The target is the bacterial molybdopterin synthase sulfur carrier subunit.

Target sequence: MGVKVIIPTPLRQYADKNASVVVEGKTVDEVMQNLTALHGELKRHLYGEDGKLRRFVNIYRNEEDIRYLEKENTPVKDNDVLNIVPSIAGGNIHFGNEAVLPGIPGRK

Starting nanobody, numbered sequentially along the chain: EVQLVESGGGLVQAGGSLRLSCAASGSISSIFLTGWYRQAPGKQRVVVASIFDDGITDYSNSVKGRFTISRDNAKNTVYLQMNSLKPEDTAVYYCWLIEDDDADYWGQGTQVTVSS

Predicted structure:
């Protein structure tokens, strides 16, 4: 049926106010391309002008960070869950609840 | 190279207000996302507020309705209006920004102390 993609809270207005969207695809890249093809403003917040995923945007497949898998080429299957989690250098922004930024180095 | 300078911190009584400013200088391109985090003594750092270049904002639950983030793109400056301050808002407040090419920068911080 498809892959469930959880949308970061501040960006849900660009996904018809949905907390998640079910999208078909066989890789993370394919799912993200299909997701953003329907939602142009969502695409701008997730992808830079060079067409690459913004570095502060992290994607987890079933709670596994795809940077430690095959990145955007990571395979996905029906009933998998992709979670889009923005992270600022030196810390994480956690949507849904108040963000806690563990492990940020001292100032600059 | 970009430098961020915070200002506007200080000592204020509970219920009072402060306005923080963060001026960005140097070789700045487009600021995509900017905001504030704070760190209280003995606590972890917490993102307080953020604002995208299109004006979309996000706030932590502890400050919603009391704090307002805004930006002046012509001056490359971000502001944090802090109203109805509480002793638990006492912290060092840091600004940060992310440019369109994902370069990120952090300020030196400004102390905010709210006395009971």
């Amino acid at each position: 049926m498809g892959v469930k993609v959880i949308i970061p809270t501040p960006l849900r207005q660009y996904a018809d106010k949905n907390a998640s969207v079910v999208v078909e695809g066989k890789t993370v890249d394919e799912v993200m391309q299909n997701l953003t093809a329907l939602h142009g403003e969502l695409k701008r917040h997730l992808y830079g002008e060079d067409g690459k995923l913004r570095r502060f945007v992290n994607i987890y497949r079933n709670e596994e960070d795809i940077r430690y898998l095959e990145k955007e080429n990571t395979p996905v299957k029906d009933n998998d869950v992709l979670n889009i989690v923005p992270s600022i250098a030196g810390g994480n922004i956690h949507f849904g609840n108040e963000a806690v930024l563990p492990g940020i180095p001292g100032r600059k | 190279e970009v430098q961020l300078v915070e200002s506007g911190g200080g000592l204020v009584q509970a219920g009072g207000s402060l306005r923080l400013s963060c001026a960005a200088s140097g070789s700045i391109s487009s600021i995509f996302l900017t905001g504030w985090y704070r760190q209280a003594p003995g606590k972890q750092r917490v993102v307080v507020a953020s604002i995208f270049d299109d004006g979309i904002t996000d706030y932590s639950n502890s400050v919603k309705g009391r704090f307002t983030i805004s930006r002046d793109n012509a001056k490359n400056t971000v502001y944090l209006q802090m109203n109805s301050l509480k002793p638990e808002d006492t912290a060092v407040y840091y600004c940060w920004l992310i440019e369109d090419d994902d370069a990120d920068y952090w300020g030196q911080g400004t102390q905010v102390t709210v006395s009971s």

All structures and binding effects were computed, and none was measured.

## Mutant 1: position 54

Relative to the starting nanobody, D to Q at position 54 made the predicted interaction stronger. In CDR2, the aspartate had hydrogen-bonded to target Y14 and H45 and formed a salt bridge with R44, but sat near the like-charged E41. Glutamine only grazed Y14, R44 and H45, and the pose shifted, bringing binder V47 and D104 against target I88. Relief of repulsion or the new seating may explain the gain. This mutant became the reference, the design on which later mutants were built and judged until another displaced it.

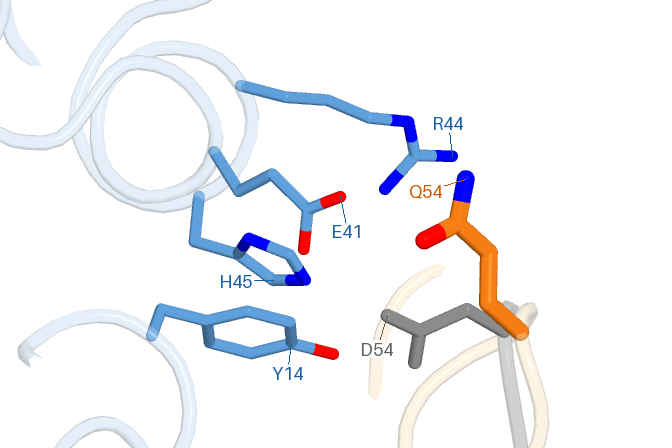
D to Q at position 54 near target Y14, E41, R44 and H45, with the old side chain gray, the new one orange and target residues blue. The close-ups each come from a single predicted structure, whose polar contacts are dashed; the text counts only contacts that most of the models share.

## Mutant 2: positions 50, 52 and 56

The mutant combining S to F at position 50, F to S at 52 and I to P at 56 was predicted to bind far worse, and could not be placed reliably. Binder F52 had rested against target P10, L11 and H45, and binder I56 against Q13 and Y14, while binder S50 skimmed P10 and F95. Added bulk, a lost ring or a backbone constrained by proline could each have disrupted CDR2.

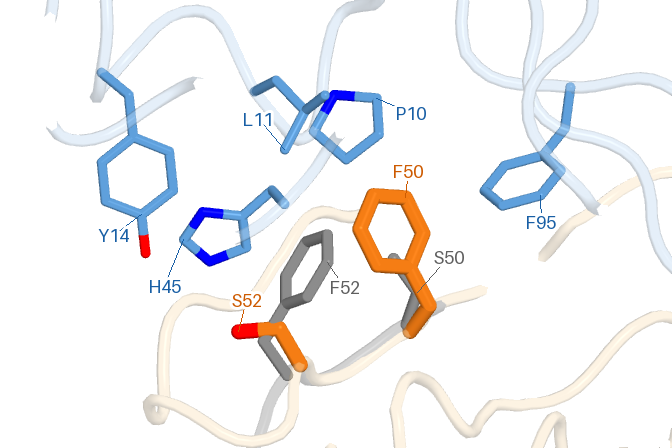
F to S at position 52 and S to F at 50, laid onto the reference pose near target P10, L11, Y14, H45 and F95.

## Mutant 3: position 58

Under D to Y at position 58, predicted binding was far worse. This CDR2 aspartate had hydrogen-bonded to target T9 and lain against T9 and P10. With tyrosine no dependable pose emerged, so the cause was unclear, though the ring may not have fitted this particular reference.

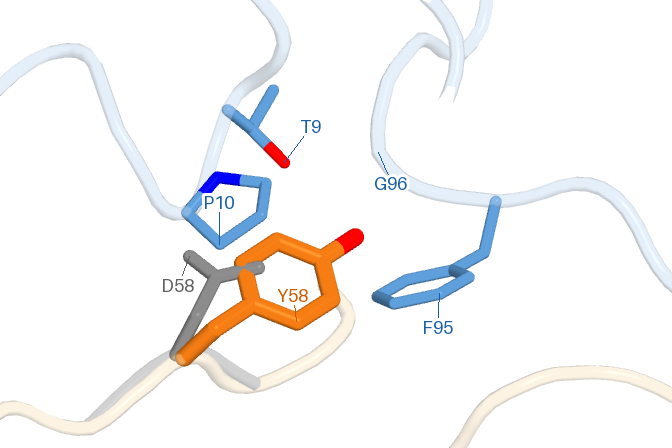
D to Y at position 58, laid onto the reference pose near target T9, P10, F95 and G96.

## Mutant 4: position 96

The predicted outcome for W to V at position 96 was a large loss. The CDR3 tryptophan had covered target I88 and F95, and the mutant found no convincing binding mode. Valine was probably too short to reach across these hydrophobic side chains.

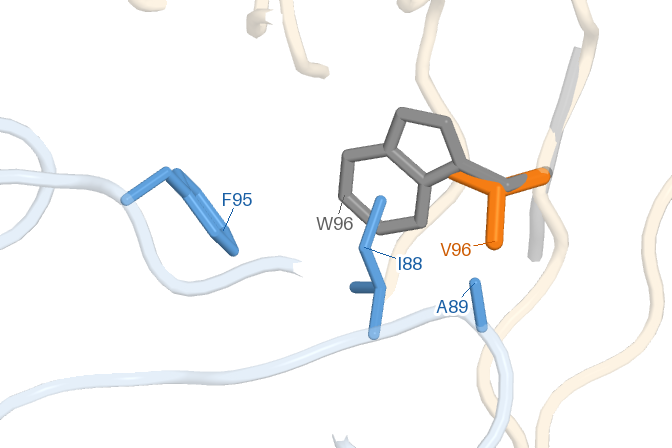
W to V at position 96, laid onto the reference pose near target I88, A89 and F95.

## Mutant 5: position 96

With W to F at position 96, modelled binding appeared greatly diminished. Phenylalanine kept an aromatic ring at the site facing target I88 and F95, yet the pose was again uncertain. Together with the valine result, this suggested a need for the full size or shape of the indole.

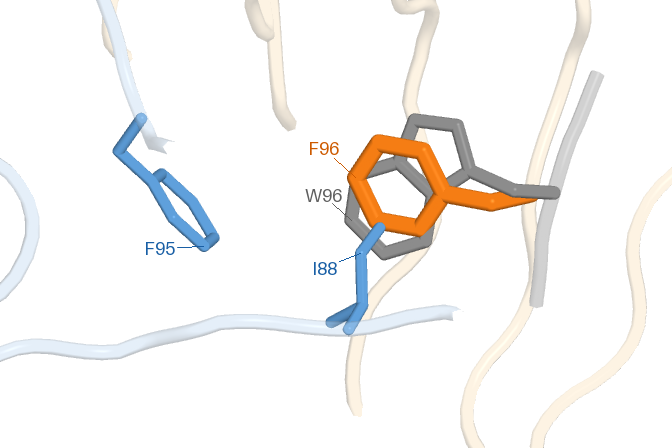
W to F at position 96 beside target I88 and F95.

## Mutant 6: positions 50, 53 and 104

Together, S to T at position 50, D to E at 53 and D to N at 104 made the predicted interaction much weaker. Binder T50 made no lasting contact, and binder E53 preserved the salt bridge to target R44. In CDR3, D104 had hydrogen-bonded to the backbone of target A89 and G90, whereas asparagine held only A89. A carboxylate may suit that backbone better, but the substitutions were not separated.

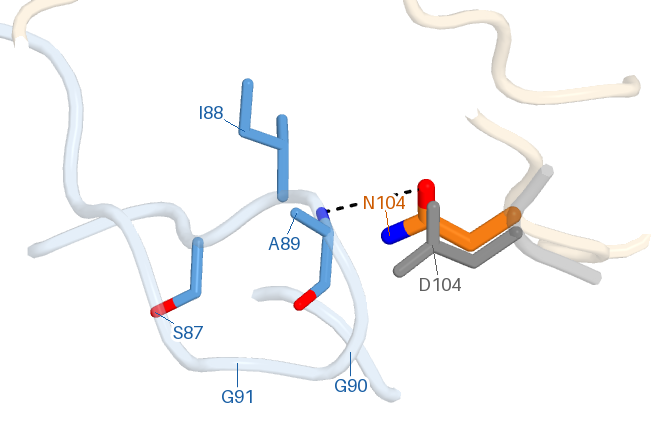
D to N at position 104 beside target S87 through G91.

## Mutant 7: position 33

The mutant with L to W at position 33 was predicted to bind better. The CDR1 leucine had only brushed target F56 and F95, whereas tryptophan reached P10, F56, P86, I88 and F95, apparently filling a hydrophobic hollow. Binder W96 gave up its contact with F95, and in the framework, binder Y37 met target A89 and binder Q44 hydrogen-bonded to target H94. This became the reference.

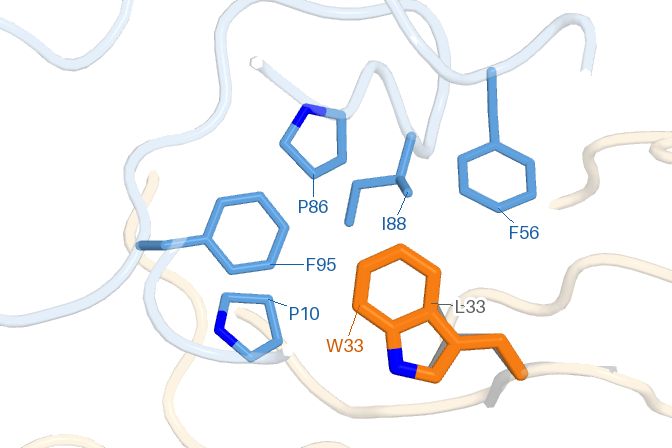
L to W at position 33 among target P10, F56, P86, I88 and F95.

## Mutant 8: position 101

For D to S at position 101, the modelled interface was far worse. Neither residue touched the target consistently, so direct contacts did not explain the loss. Binder D104, however, lost its hold on target I88 and the backbone of A89 and G90, hinting at an indirect effect on the shape of CDR3.

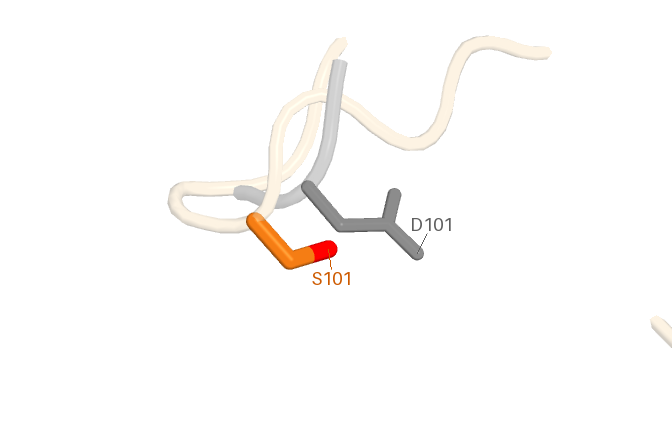
D to S at position 101, with no target residue close enough to draw.

## Mutant 9: positions 54, 98 and 104

Under Q to F at position 54, I to T at 98 and D to Q at 104, predicted binding was much worse. Binder F54 lay against target R44, as glutamine had. The smaller, more polar T98 kept target F56 but lost I88, while binder Q104 traded the backbone hydrogen bond to target G90 for one to S87. Either CDR3 change could have loosened the grip around I88, though neither was isolated.

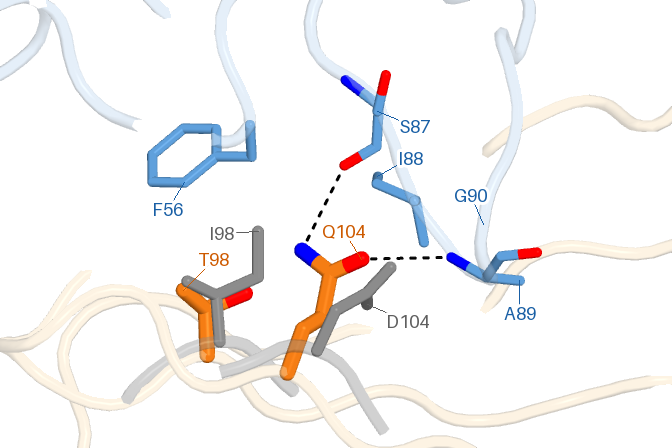
D to Q at position 104 and I to T at 98 near target F56 and S87 through G90.

## Mutant 10: position 100

Against the reference, D to E at position 100 was predicted to be a wash. The longer CDR3 side chain kept a backbone hydrogen bond with target R54 and added salt bridges to R44 and R54, but also approached the acidic E49. Attraction and repulsion may have cancelled, and the reference stayed unchanged.

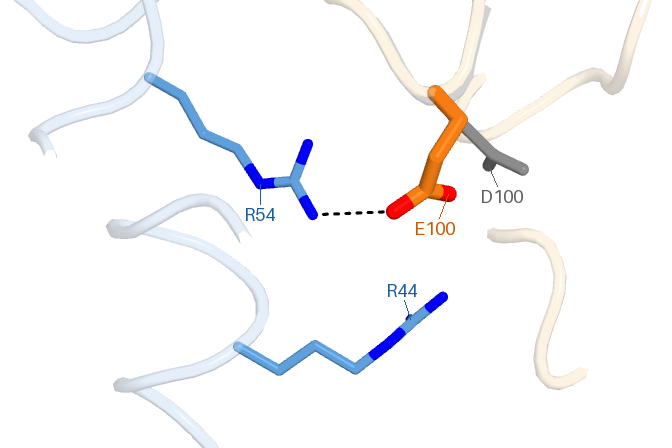
D to E at position 100 beside target R44 and R54.

## Mutant 11: positions 52, 56 and 102

With F to L at position 52, I to V at 56 and D to W at 102, computed binding appeared greatly diminished, and no reliable pose remained. Both CDR2 substitutions trimmed side chains lying against target Y14. Binder D102 had formed a salt bridge with target R54 and a hydrogen bond to the R55 backbone. Tryptophan seemed a poor match for that basic loop, but its share of the loss was unknown.

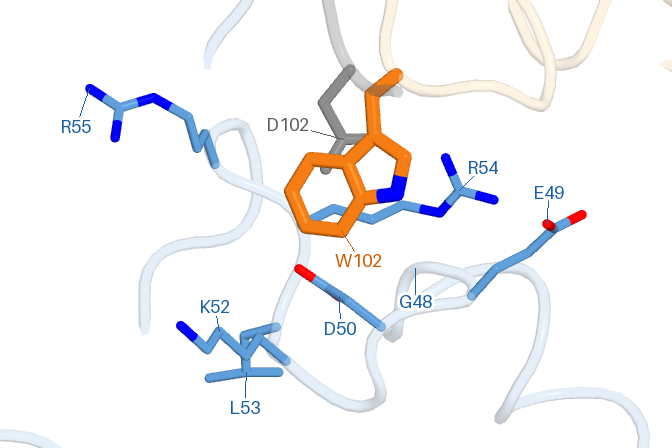
D to W at position 102 near target E49, D50, K52, R54 and R55.

## Mutant 12: position 98

Changing I to L at position 98 made the predicted interaction far weaker. Isoleucine had contacted target F56 and I88, and with leucine the complex could not be modelled with confidence. Since the two residues match in size and are both hydrophobic, the position of the branch probably mattered.

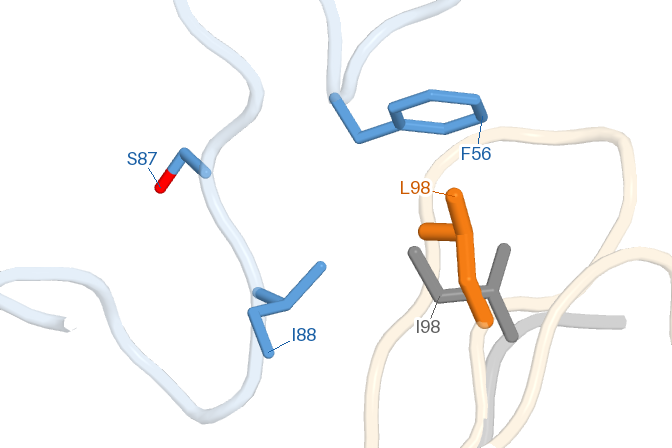
I to L at position 98, laid onto the reference pose near target F56, S87 and I88.

## Mutant 13: position 32

The mutant with F to L at position 32 was predicted to bind far worse. The CDR1 phenylalanine had spanned target R44, H45, R54 and F56, while leucine reached only R54 and F56. Neighbouring binder W33 also lost target P10. A flat ring probably suited this patch, since aromatic faces can stack with arginine and histidine.

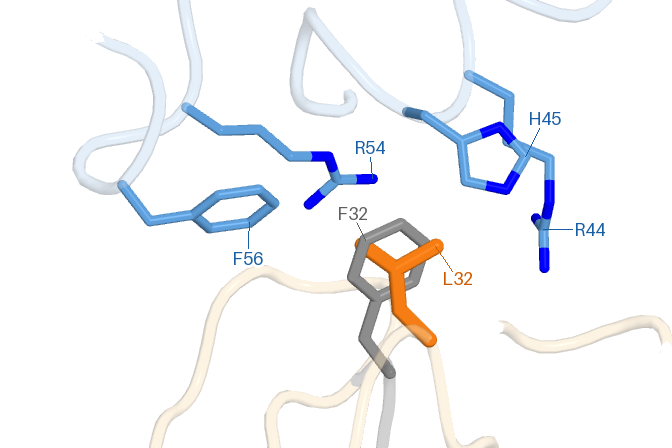
F to L at position 32 among target R44, H45, R54 and F56.

## Mutant 14: positions 54, 58 and 100

With Q to D at position 54, D to Y at 58 and D to E at 100, the predicted interface was better. The restored binder D54 hydrogen-bonded to target Y14, now without approaching E41. Binder Y58 kept contact with target T9 and P10, extended to F95 and hydrogen-bonded to the backbone of F95 and G96. Binder E100 again bridged to target R44 and R54.

Individually, Y58 had been very harmful, E100 neutral, and removing D54 helpful, so context evidently mattered. W33, absent when tyrosine was first tried, also touched target P10 and F95 and may have helped accommodate it. No single substitution could be credited, and all three entered the new reference.

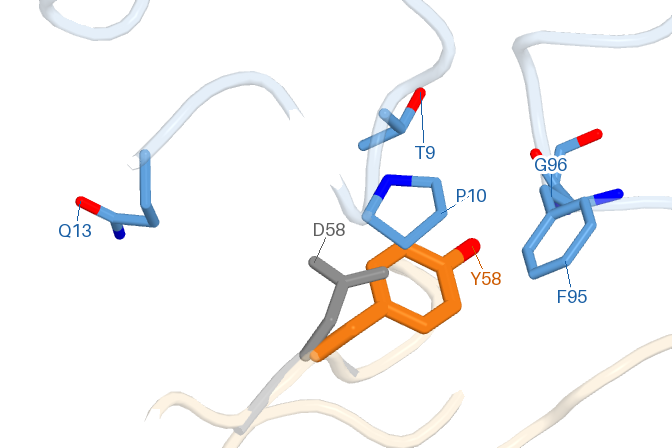
D to Y at position 58 near target T9, P10, Q13, F95 and G96.

## Mutant 15: positions 54, 56 and 104

Under D to N at position 54, I to W at 56 and D to Q at 104, predicted binding was far worse. Binder N54 kept the hydrogen bond to target Y14, but binder W56 exchanged Y14 for P10. Binder Q104 lost the backbone bonds to target A89 and G90, and framework R45 of the binder let go of A89 and N92. Replacing D104 again accompanied a large loss, though again alongside other substitutions.

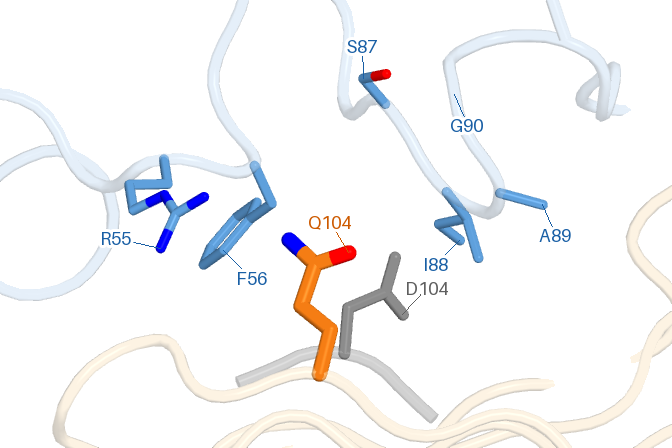
D to Q at position 104 near target R55, F56 and S87 through G90.

## Mutant 16: position 52

The predicted outcome for F to L at position 52 was a loss. Leucine still met target Y14 and H45 but no longer reached L11. The larger ring apparently filled the space between these helical residues more completely.

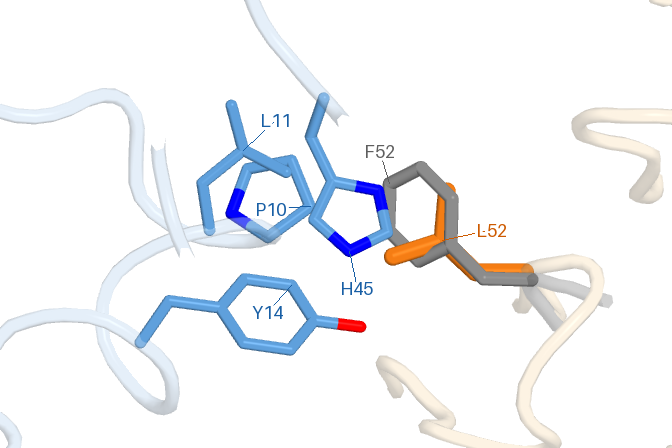
F to L at position 52 near target P10, L11, Y14 and H45.

## Mutant 17: position 33

With W to I at position 33, modelled binding appeared greatly diminished. Isoleucine retained only target F56, giving up P10, P86, I88 and F95, and binder Q44 and R45 lost contacts with the target's C-terminal tail. Like the original leucine, it seemed too small for the hollow.

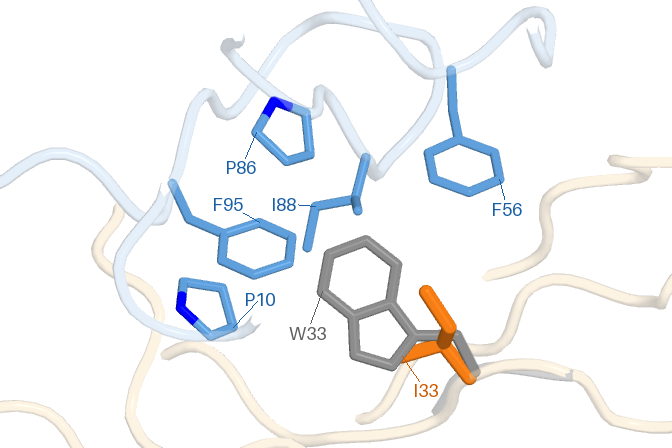
W to I at position 33 among target P10, F56, P86, I88 and F95.

## Mutant 18: positions 56, 58 and 101

Together, I to V at position 56, Y to S at 58 and D to T at 101 left the predicted interaction about as strong as before. Binder V56 still met target Q13 and Y14, but binder S58 kept only P10, and binder T101 lost a backbone hydrogen bond with target R55. New contacts from binder F52 to target P10 and binder W96 to target F95 may have compensated. Tyrosine at 58 thus looked dispensable in this combination, and the reference was retained.

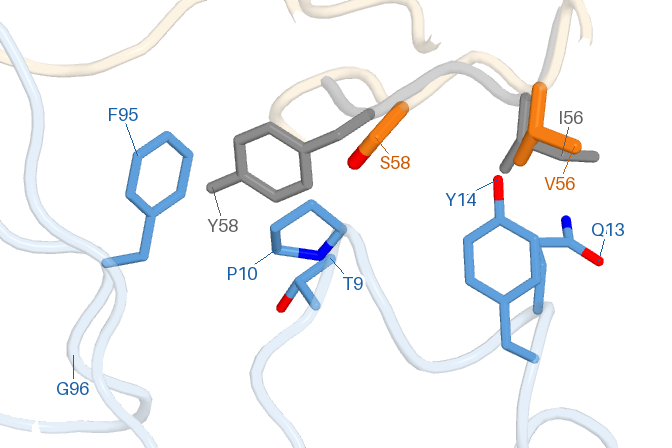
Y to S at position 58 and I to V at 56 near target T9, P10, Q13, Y14, F95 and G96.

## What the predictions favored

The best design was mutant 14, with a confidently modelled interface and far better predicted binding than the start. Its net substitutions were L to W at position 33, D to Y at 58 and D to E at 100.

Final nanobody: EVQLVESGGGLVQAGGSLRLSCAASGSISSIFWTGWYRQAPGKQRVVVASIFDDGITYYSNSVKGRFTISRDNAKNTVYLQMNSLKPEDTAVYYCWLIEEDDADYWGQGTQVTVSS

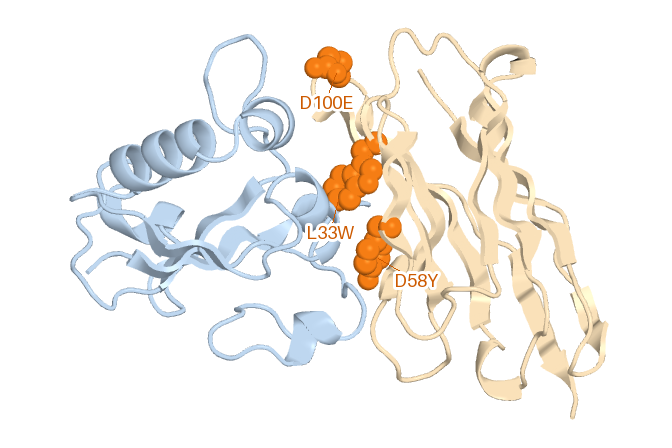
The final complex, with the target pale blue, the binder pale orange and side chains that differ from the start as orange spheres.

The predictions favored large, closely fitted hydrophobic side chains at the center of the interface. Binder W33 filled the space among target P10, F56, P86, I88 and F95, with binder W96 and I98 against I88. Binder F32 covered target R44, H45, R54 and F56, and binder F52 met L11, Y14 and H45.

Around this core, the favored design was acidic. Binder D53, E100 and D102 paired with target R44 or R54, and binder D104 bonded to the backbone of target A89 and G90, although none of these was shown to help on its own. Binder framework residues 44 to 47 ran alongside the target's tail around H94. Binder positions 54, 58 and 101 depended on context, and valine appeared tolerable at 56.

The predictions argued against shrinking the aromatics at binder positions 32, 33, 52 and 96, against even leucine at 98, and, less firmly, against replacing D102 or D104. They also gave little reason to add a salt bridge that brings a carboxylate close to one of the target's own acidic residues.